# Nanobody variants against a collagen XX domain

The target is a fibronectin type-III domain of human collagen alpha-1(XX).

Target sequence: ASGLLRLAVLPEDRLQMKWRESEGSGLGYLVQVKPMAGDSEQEVILTTKTPKATVGGLSPSKGYTLQIFELTGSGRFLLARREFVIEDLKSS

Starting nanobody, numbered sequentially rather than by an antibody scheme: QLQLVESGGGLVQAGGSLRLSCTASGSDGDPGWFRQGPGKEREFVAVIFSGGGSTYYVDSVKGRFTISRDNAKNTLYLQMNSLKSEDTAVYYCAAQRVGEQQFSYWGKGTRVTVSS

Structure prediction before any mutation:
């Protein structure tokens, strides 16, 4: 189950994220992309019912922490966490 | 153009209630409420998932806050009951652009102060 988060960079430095679909009674997913400590940039937040998301508006040279949560009636559960820099992903 | 305007904030004693409103036109995504307390990061409060009307709340407000939507009035509501001093914040409504998952539209905010 772990390790199925895939990241790709699309044109205009948009981050595409795909992960394993949760089973059971989930309500959807919450994705947060937070700048690493010391940055004044606001976090990016999105929701989706499918196990994929795209985020734009990130600075290509800055570090971010990505967290993906499953939302359920009993709470939210972390599915994935990853630190990244857009430029590093493009050179892979 | 999507425009979001919040209202309903104010000063209320602990244990009291307020209902926030947010007028929005043109949004088909999952609308939600966020808040930012003094000296704190903005935090997620509640969202309505489109299509099914399912709702999700941050743990600290479950059972006390209710998010709802009146589609005929293009209005999103947040009913806040049993308010605590920790709920003091500027409350923002937010919406996704049609076809997008990111919350890209944000209101100016409405201030809620809960006195003890």
């Amino acid at each position: 189950a772990s390790g199925l988060l895939r990241l790709a960079v699309l044109p205009e430095d948009r981050l595409q994220m795909k992960w394993r679909e949760s089973e059971g009674s989930g309500l959807g997913y919450l994705v947060q992309v937070k700048p690493m400590a010391g940055d004044s940039e606001q976090e990016v937040i999105l929701t989706t019912k499918t196990p994929k998301a795209t985020v734009g508006g990130l600075s290509p040279s800055k570090g971010y922490t990505l967290q993906i949560f499953e939302l359920t009636g009993s709470g939210r559960f972390l599915l994935a966490r990853r630190e990244f820099v857009i430029e590093d992903l493009k050179s892979s | 153009q999507l425009q979001l305007v919040e209202s309903g904030g104010g000063l209320v004693q602990a244990g009291g209630s307020l209902r926030l409103s947010c007028t929005a036109s043109g949004s088909d995504g999952d609308p939600g409420w966020f808040r930012q307390g003094p000296g704190k990061e903005r935090e997620f409060v509640a969202v309505i998932f489109s299509g099914g009307g399912s709702t999700y709340y941050v743990d600290s407000v479950k059972g006390r806050f209710t998010i709802s939507r009146d589609n005929a009035k293009n209005t999103l509501y947040l009913q806040m009951n049993s308010l605590k001093s920790e709920d003091t914040a500027v409350y923002y409504c937010a919406a996704q652009r049609v076809g997008e998952q990111q919350f890209s539209y944000w209101g100016k905010g409405t201030r809620v102060t809960v006195s003890s």

All structures here are computed, and each effect comes from comparing predicted interfaces, with nothing measured experimentally.

## 1. Phe49→Tyr

Problem: The starting binder has no reliably predicted placement, so its Phe49 has no assignable contacts. What does adding a hydroxyl through Phe49→Tyr do?

Solution: The substitution is predicted to be deleterious, and the start remains the running best. Placement is still uncertain, so contacts cannot explain why.

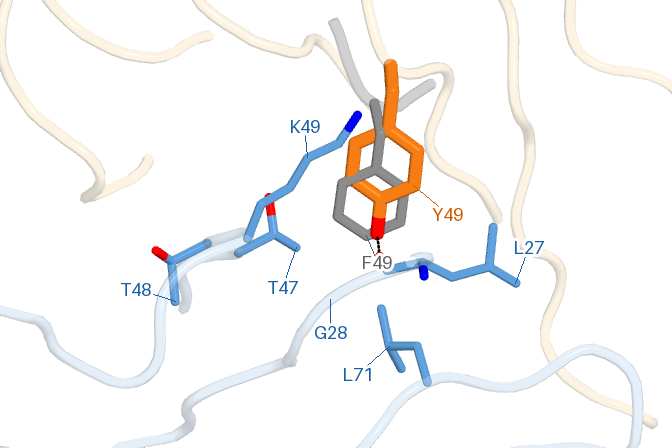
Phe49→Tyr, with the old side chain gray, the new one orange, and target residues including Leu27, Thr47 and Lys49 blue. Throughout, dashed lines are the polar contacts of just the one model drawn; only those that persist from model to model count as bonds in the text.

## 2. Arg97→Gly

Problem: Binder Arg97 likewise has no dependable contacts. How does Arg97→Gly, which removes a long, positive side chain, fare?

Solution: It is predicted to be beneficial and joins the running best. The binder now docks convincingly, although Gly97 makes no consistent target contact. Losing bulk or gaining flexibility may help its loop settle.

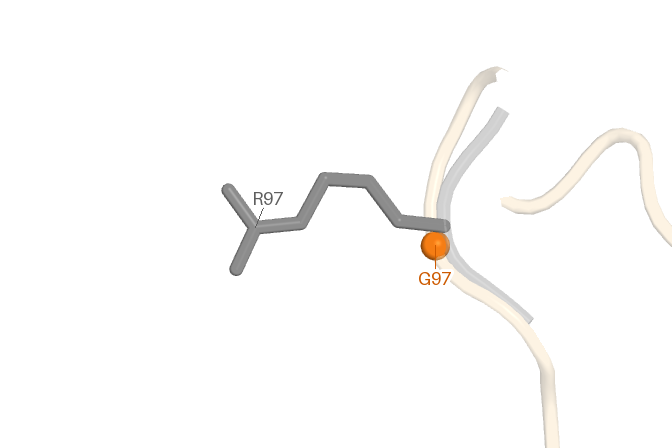
Arg97→Gly, with no target residue near enough to draw.

## 3. Phe103→Trp

Problem: Binder Phe103 forms a backbone-to-backbone hydrogen bond with target Ile45 and lies against Ile45, Leu46 and Thr47. Does Phe103→Trp suit this strand?

Solution: The prediction is strongly deleterious, so Phe103 stays. The variant has no reliable placement, perhaps because the larger ring cannot fit while the backbones pair.

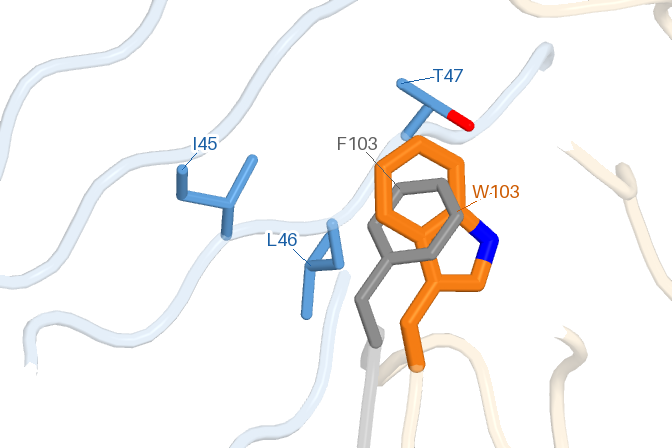
Phe103→Trp beside target Ile45, Leu46 and Thr47.

## 4. Pro31→Met

Problem: Binder Pro31 makes no lasting contact with the target. What follows from Pro31→Met?

Solution: This variant is predicted to be strongly beneficial and becomes the running best. Met31 has no consistent contact either, but binder Gln102 now meets target Leu46, while binder Phe49 leaves target Thr47. The effect is probably indirect, with release of proline's backbone constraint letting the binding surface adjust.

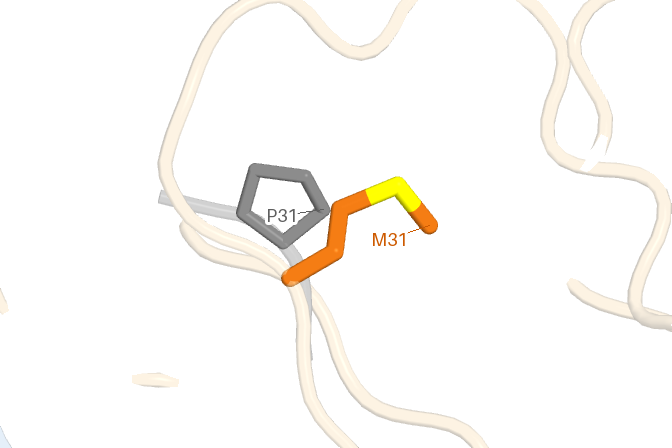
Pro31→Met, with no target residue within drawing range.

## 5. Asp30→Phe

Problem: Binder Asp30 hydrogen-bonds to target Thr47. What happens when Asp30→Phe trades its carboxylate for an aromatic ring?

Solution: A strongly deleterious effect is predicted, and Asp30 is kept. Docking becomes uncertain. A phenyl ring cannot replace the carboxylate as a partner for threonine's hydroxyl, which may explain the loss.

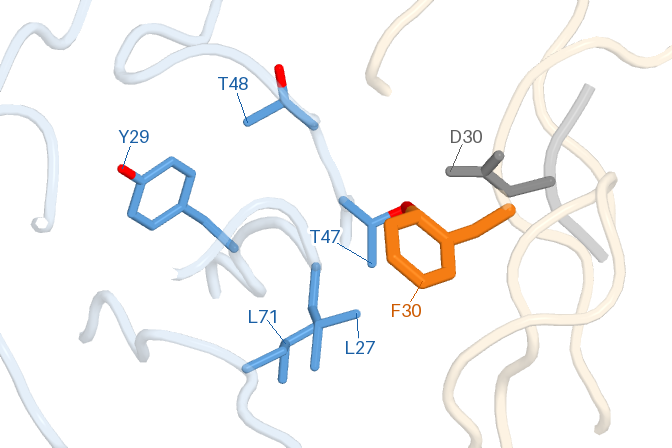
Asp30→Phe near target Tyr29, Thr47 and Thr48.

## 6. Val47→Trp

Problem: Binder Val47 only grazes target Leu71. How does the much larger side chain of Val47→Trp fare?

Solution: It is predicted to be strongly deleterious, leaving the running best unchanged. No trustworthy arrangement of the complex emerges. Despite valine's light contact, this framework position may lack room for a ring.

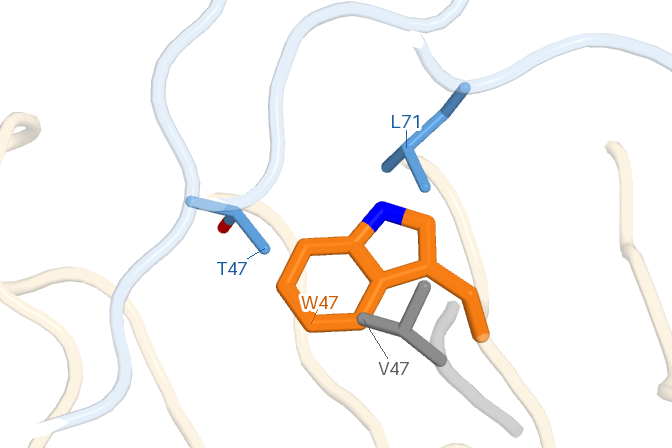
Binder Val47→Trp with target Thr47 and Leu71.

## 7. Gln96→His

Problem: Binder Gln96 hydrogen-bonds to target Thr47, including its backbone. What is the effect of Gln96→His?

Solution: Histidine is predicted to be beneficial and is carried forward with Gly97 and Met31. It still bonds to Thr47, though no longer to the backbone, and binder Gln101 loses its packing against target Leu46. These losses do not explain the gain, but a stiffer side chain might hold the remaining bond more economically.

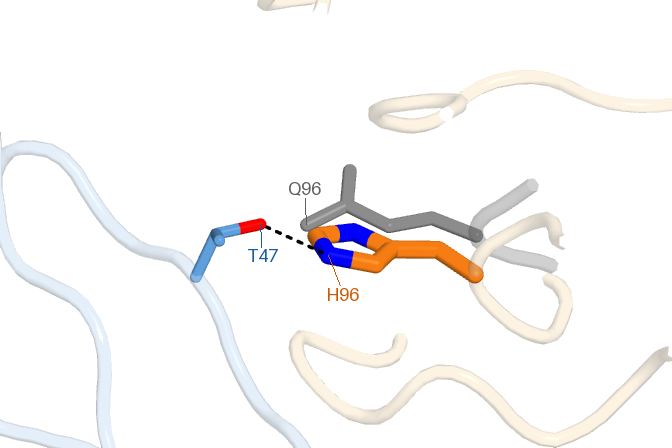
Gln96→His next to target Thr47.

## 8. Phe103→His

Problem: Binder Phe103 still covers target Ile45, Leu46 and Thr47 and pairs with the Ile45 backbone. What does the smaller, polar ring of Phe103→His do?

Solution: The predicted effect is strongly deleterious, and Phe103 remains. His103 merely brushes target Ile45 and Gly56, and the binder shifts. Its Phe44, Val47 and His96 gain packing against target Leu30, Thr47 and Leu46, respectively, but its Gln101 loses hydrogen bonds to Thr47 and Thr48. Phenylalanine's nonpolar face probably helps keep the interface aligned.

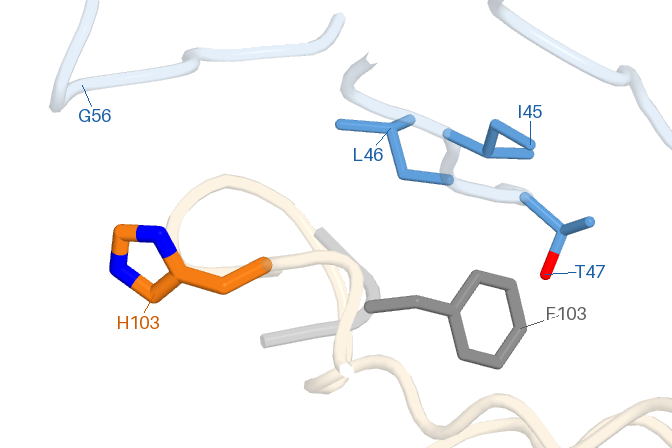
Phe103→His with target Ile45, Leu46, Thr47 and Gly56.

## 9. Phe49→Tyr

Problem: In the running best, binder Phe49 rests against target Leu27 and Lys49. How does Phe49→Tyr fare in this background?

Solution: Here it is predicted to be strongly deleterious and is set aside. Tyr49 keeps both contacts, adds packing against target Thr47 and Thr48, and hydrogen-bonds to the target's Tyr29 backbone. The contacts alone do not account for the outcome; burying the hydroxyl may cost more than its bond returns.

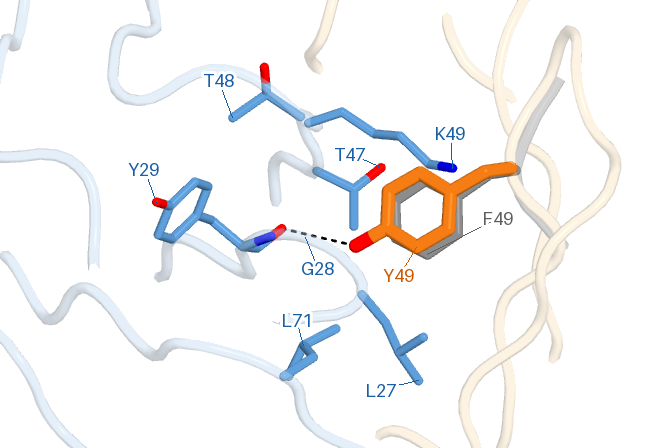
Binder Phe49→Tyr among target Leu27, Tyr29, Thr47, Thr48 and Lys49.

## 10. Gln101→Met

Problem: Binder Gln101 pairs its backbone with that of target Thr47, hydrogen-bonds to Thr48 and the backbones of Lys52 and Thr54, and lies against Thr48 and Ala53. What comes of Gln101→Met, similar in length but nonpolar?

Solution: Methionine is predicted to be deleterious, so Gln101 stays. Met101 retains the backbone pairing and contacts target Leu46, Thr48 and Ala53, but lacks the other hydrogen bonds. Binder Trp106 gains contact with target Ile45, while binder Gln102 loses its bond to target Gly56. The added packing apparently cannot replace the polar network.

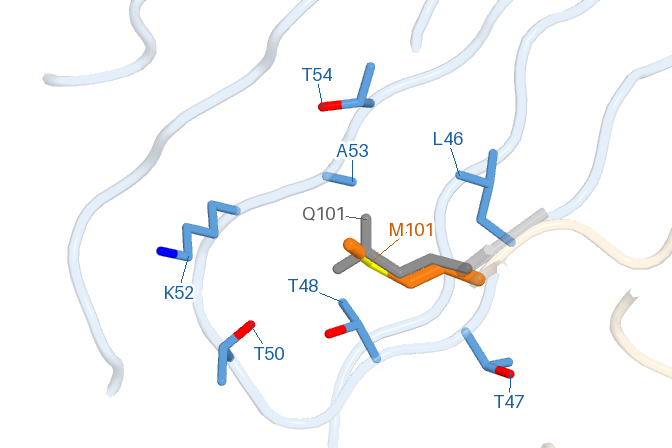
Gln101→Met near target Leu46, Thr48, Lys52, Ala53 and Thr54.

## 11. Gln102→Tyr

Problem: Binder Gln102 lies across target Val44 and Leu46 and hydrogen-bonds to the backbone of Gly56, in a target loop. Does Gln102→Tyr suit this spot?

Solution: The variant is predicted to be strongly deleterious and is dropped. Tyr102 still meets Val44 and Leu46 but lacks the Gly56 bond. Binder Trp106 reaches target Ile45, while binder Gln101 loses packing against target Thr48. A rigid ring seems unable to combine packing and hydrogen bonding as glutamine does here.

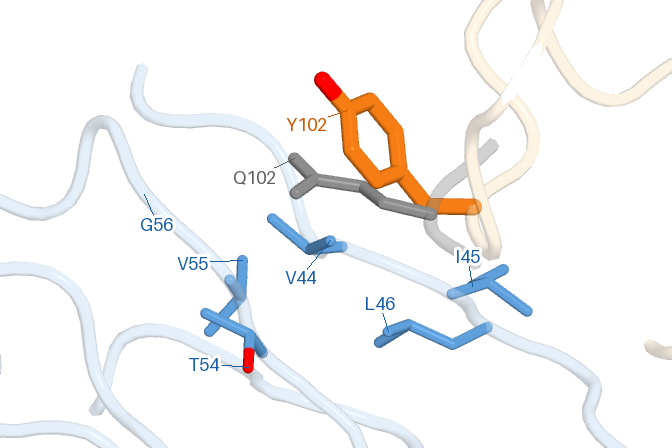
Gln102→Tyr beside target Val44, Leu46 and Gly56.

## 12. Phe103→Leu

Problem: Binder Phe103 spans target Ile45, Leu46 and Thr47. What results from Phe103→Leu, which is hydrophobic but not aromatic?

Solution: Leucine is predicted to be strongly deleterious, and the running best stands. The backbone bond to Ile45 survives, but this position's packing disappears. Binder Phe44 and Tyr56 gain packing against target Leu30 and Arg76, while binder Ser54 and Gln102 lose bonds to target Lys49 and Gly56. The strand appears to need a broad, flat partner as well as a nonpolar one.

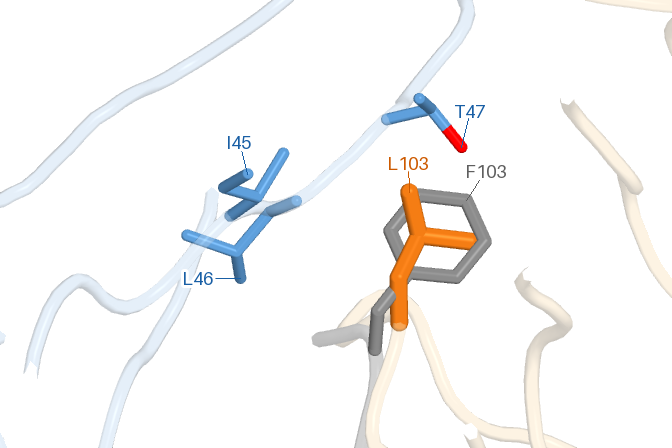
Phe103→Leu alongside target Ile45, Leu46 and Thr47.

## 13. Gln101→Pro

Problem: Binder Gln101 hydrogen-bonds to target Thr47, Thr48, Lys52 and Thr54. What does stiffening its loop with Gln101→Pro do?

Solution: A strongly deleterious outcome is predicted, so glutamine is retained. Pro101 touches target Leu46 and keeps only the backbone bond to Thr47. Binder Gln102 loses target Leu46 and Gly56, although binder Trp106 gains Ile45. Proline removes the polar side chain, as methionine does, and probably also distorts the neighboring backbone.

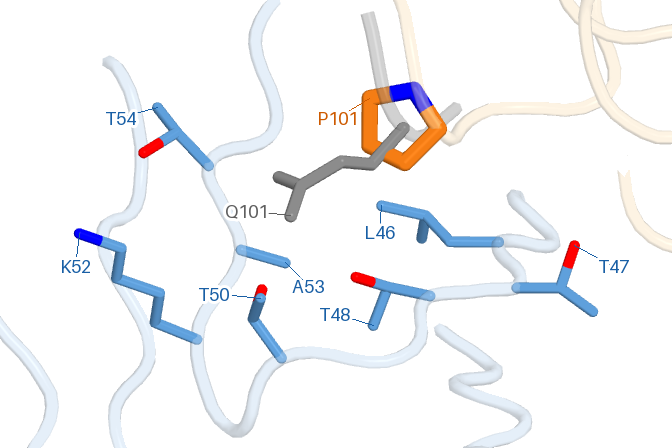
Gln101→Pro with target Leu46, Thr47, Thr48, Lys52 and Thr54.

## 14. Val47→His

Problem: Binder Val47 now makes only glancing contact with target Thr47. How does Val47→His, which offers hydrogen-bonding groups, fare?

Solution: It is predicted to be strongly deleterious, and Val47 stays. As with tryptophan, the binder cannot be placed reliably. Together these variants suggest that the position suits a compact aliphatic side chain.

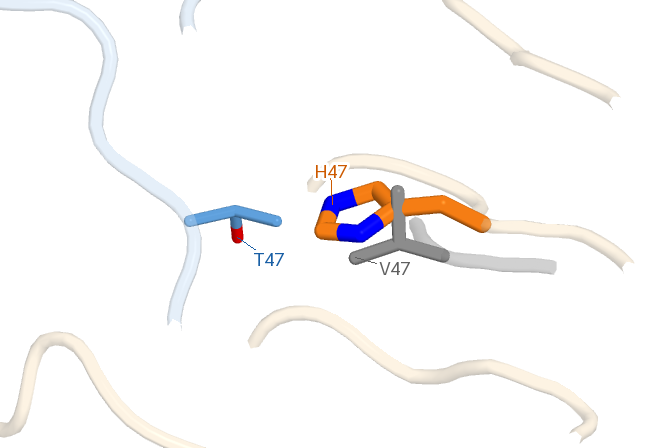
Binder Val47→His near target Thr47.

## 15. Asp30→Ser

Problem: Binder Asp30 retains its hydrogen bond to target Thr47. What is the effect of Asp30→Ser, a small, polar replacement?

Solution: Serine is predicted to be strongly deleterious and is not adopted. The complex has no dependable arrangement. Since phenylalanine fares similarly, aspartate's particular reach or charge probably matters more than polarity alone.

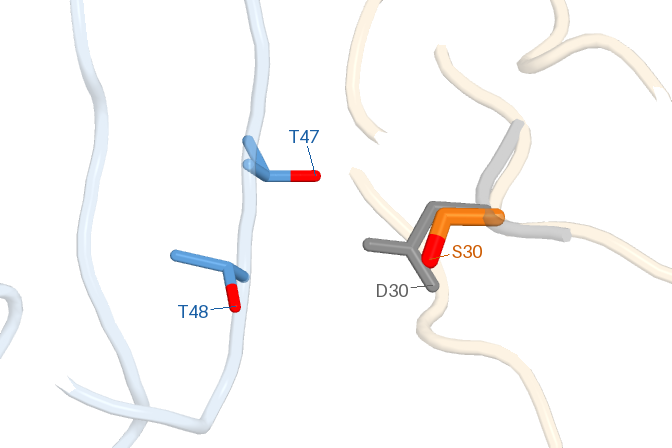
Asp30→Ser beside target Thr47 and Thr48.

## 16. Phe103→Ala

Problem: Binder Phe103 sits on target Ile45, Leu46 and Thr47. What happens when Phe103→Ala trims its side chain to a methyl group?

Solution: The substitution is predicted to be strongly deleterious, so Phe103 is kept. No reliable docking remains. Taken with tryptophan, histidine and leucine, this suggests that the site depends on phenylalanine's combination of size, flatness and hydrophobicity.

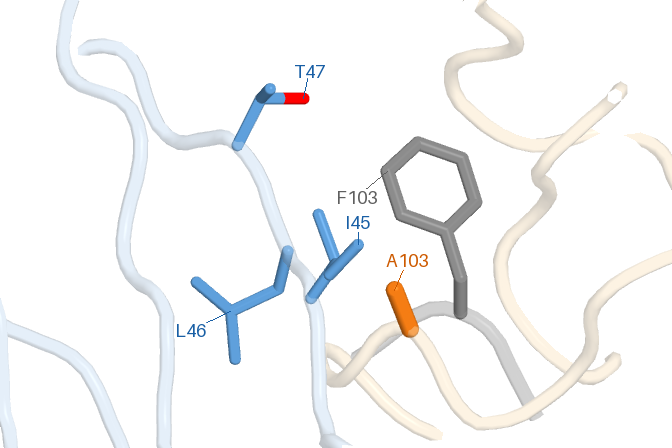
Phe103→Ala next to target Ile45, Leu46 and Thr47.

## What the target favors

The best design overall carries Pro31→Met + Gln96→His + Arg97→Gly, a combination predicted to be strongly beneficial relative to the start, with a confidently modelled interface.

Final sequence: QLQLVESGGGLVQAGGSLRLSCTASGSDGDMGWFRQGPGKEREFVAVIFSGGGSTYYVDSVKGRFTISRDNAKNTLYLQMNSLKSEDTAVYYCAAHGVGEQQFSYWGKGTRVTVSS

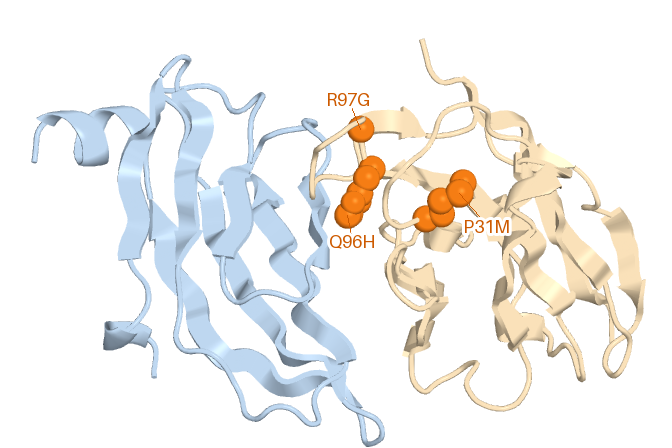
The final complex, with the target pale blue, the binder pale orange, and side chains that differ from the start as orange spheres.

The predictions favor a binder loop whose residues 101 and 103 pair their backbones with the target strand at Thr47 and Ile45. Phenylalanine at 103 covers that strand, glutamine at 101 bonds to target Thr48, Lys52 and Thr54, and glutamine at 102 crosses target Val44 and Leu46 to reach Gly56. Binder Asp30 and His96 give target Thr47 further polar partners, while binder Phe49 rests on target Leu27 and Lys49. Methionine at binder position 31 and glycine at 97 appear to help indirectly.

Other modelled contacts are untested by substitution. Binder Phe34 meets target Ile45, and binder Tyr56 meets target Leu27, Leu71, Gly75 and Arg76. Binder Glu41 forms a salt bridge with target Lys34, binder Gly51 and Ser54 bond to target Lys49, and binder Lys62 bonds to target Gly73.

In the binder, the predictions favor avoiding proline at 31, arginine at 97, rings at 47 and tyrosine at 49. They also favor keeping Phe103 and preserving the hydrogen bonds at 30, 101 and 102 rather than trading them for nonpolar contact.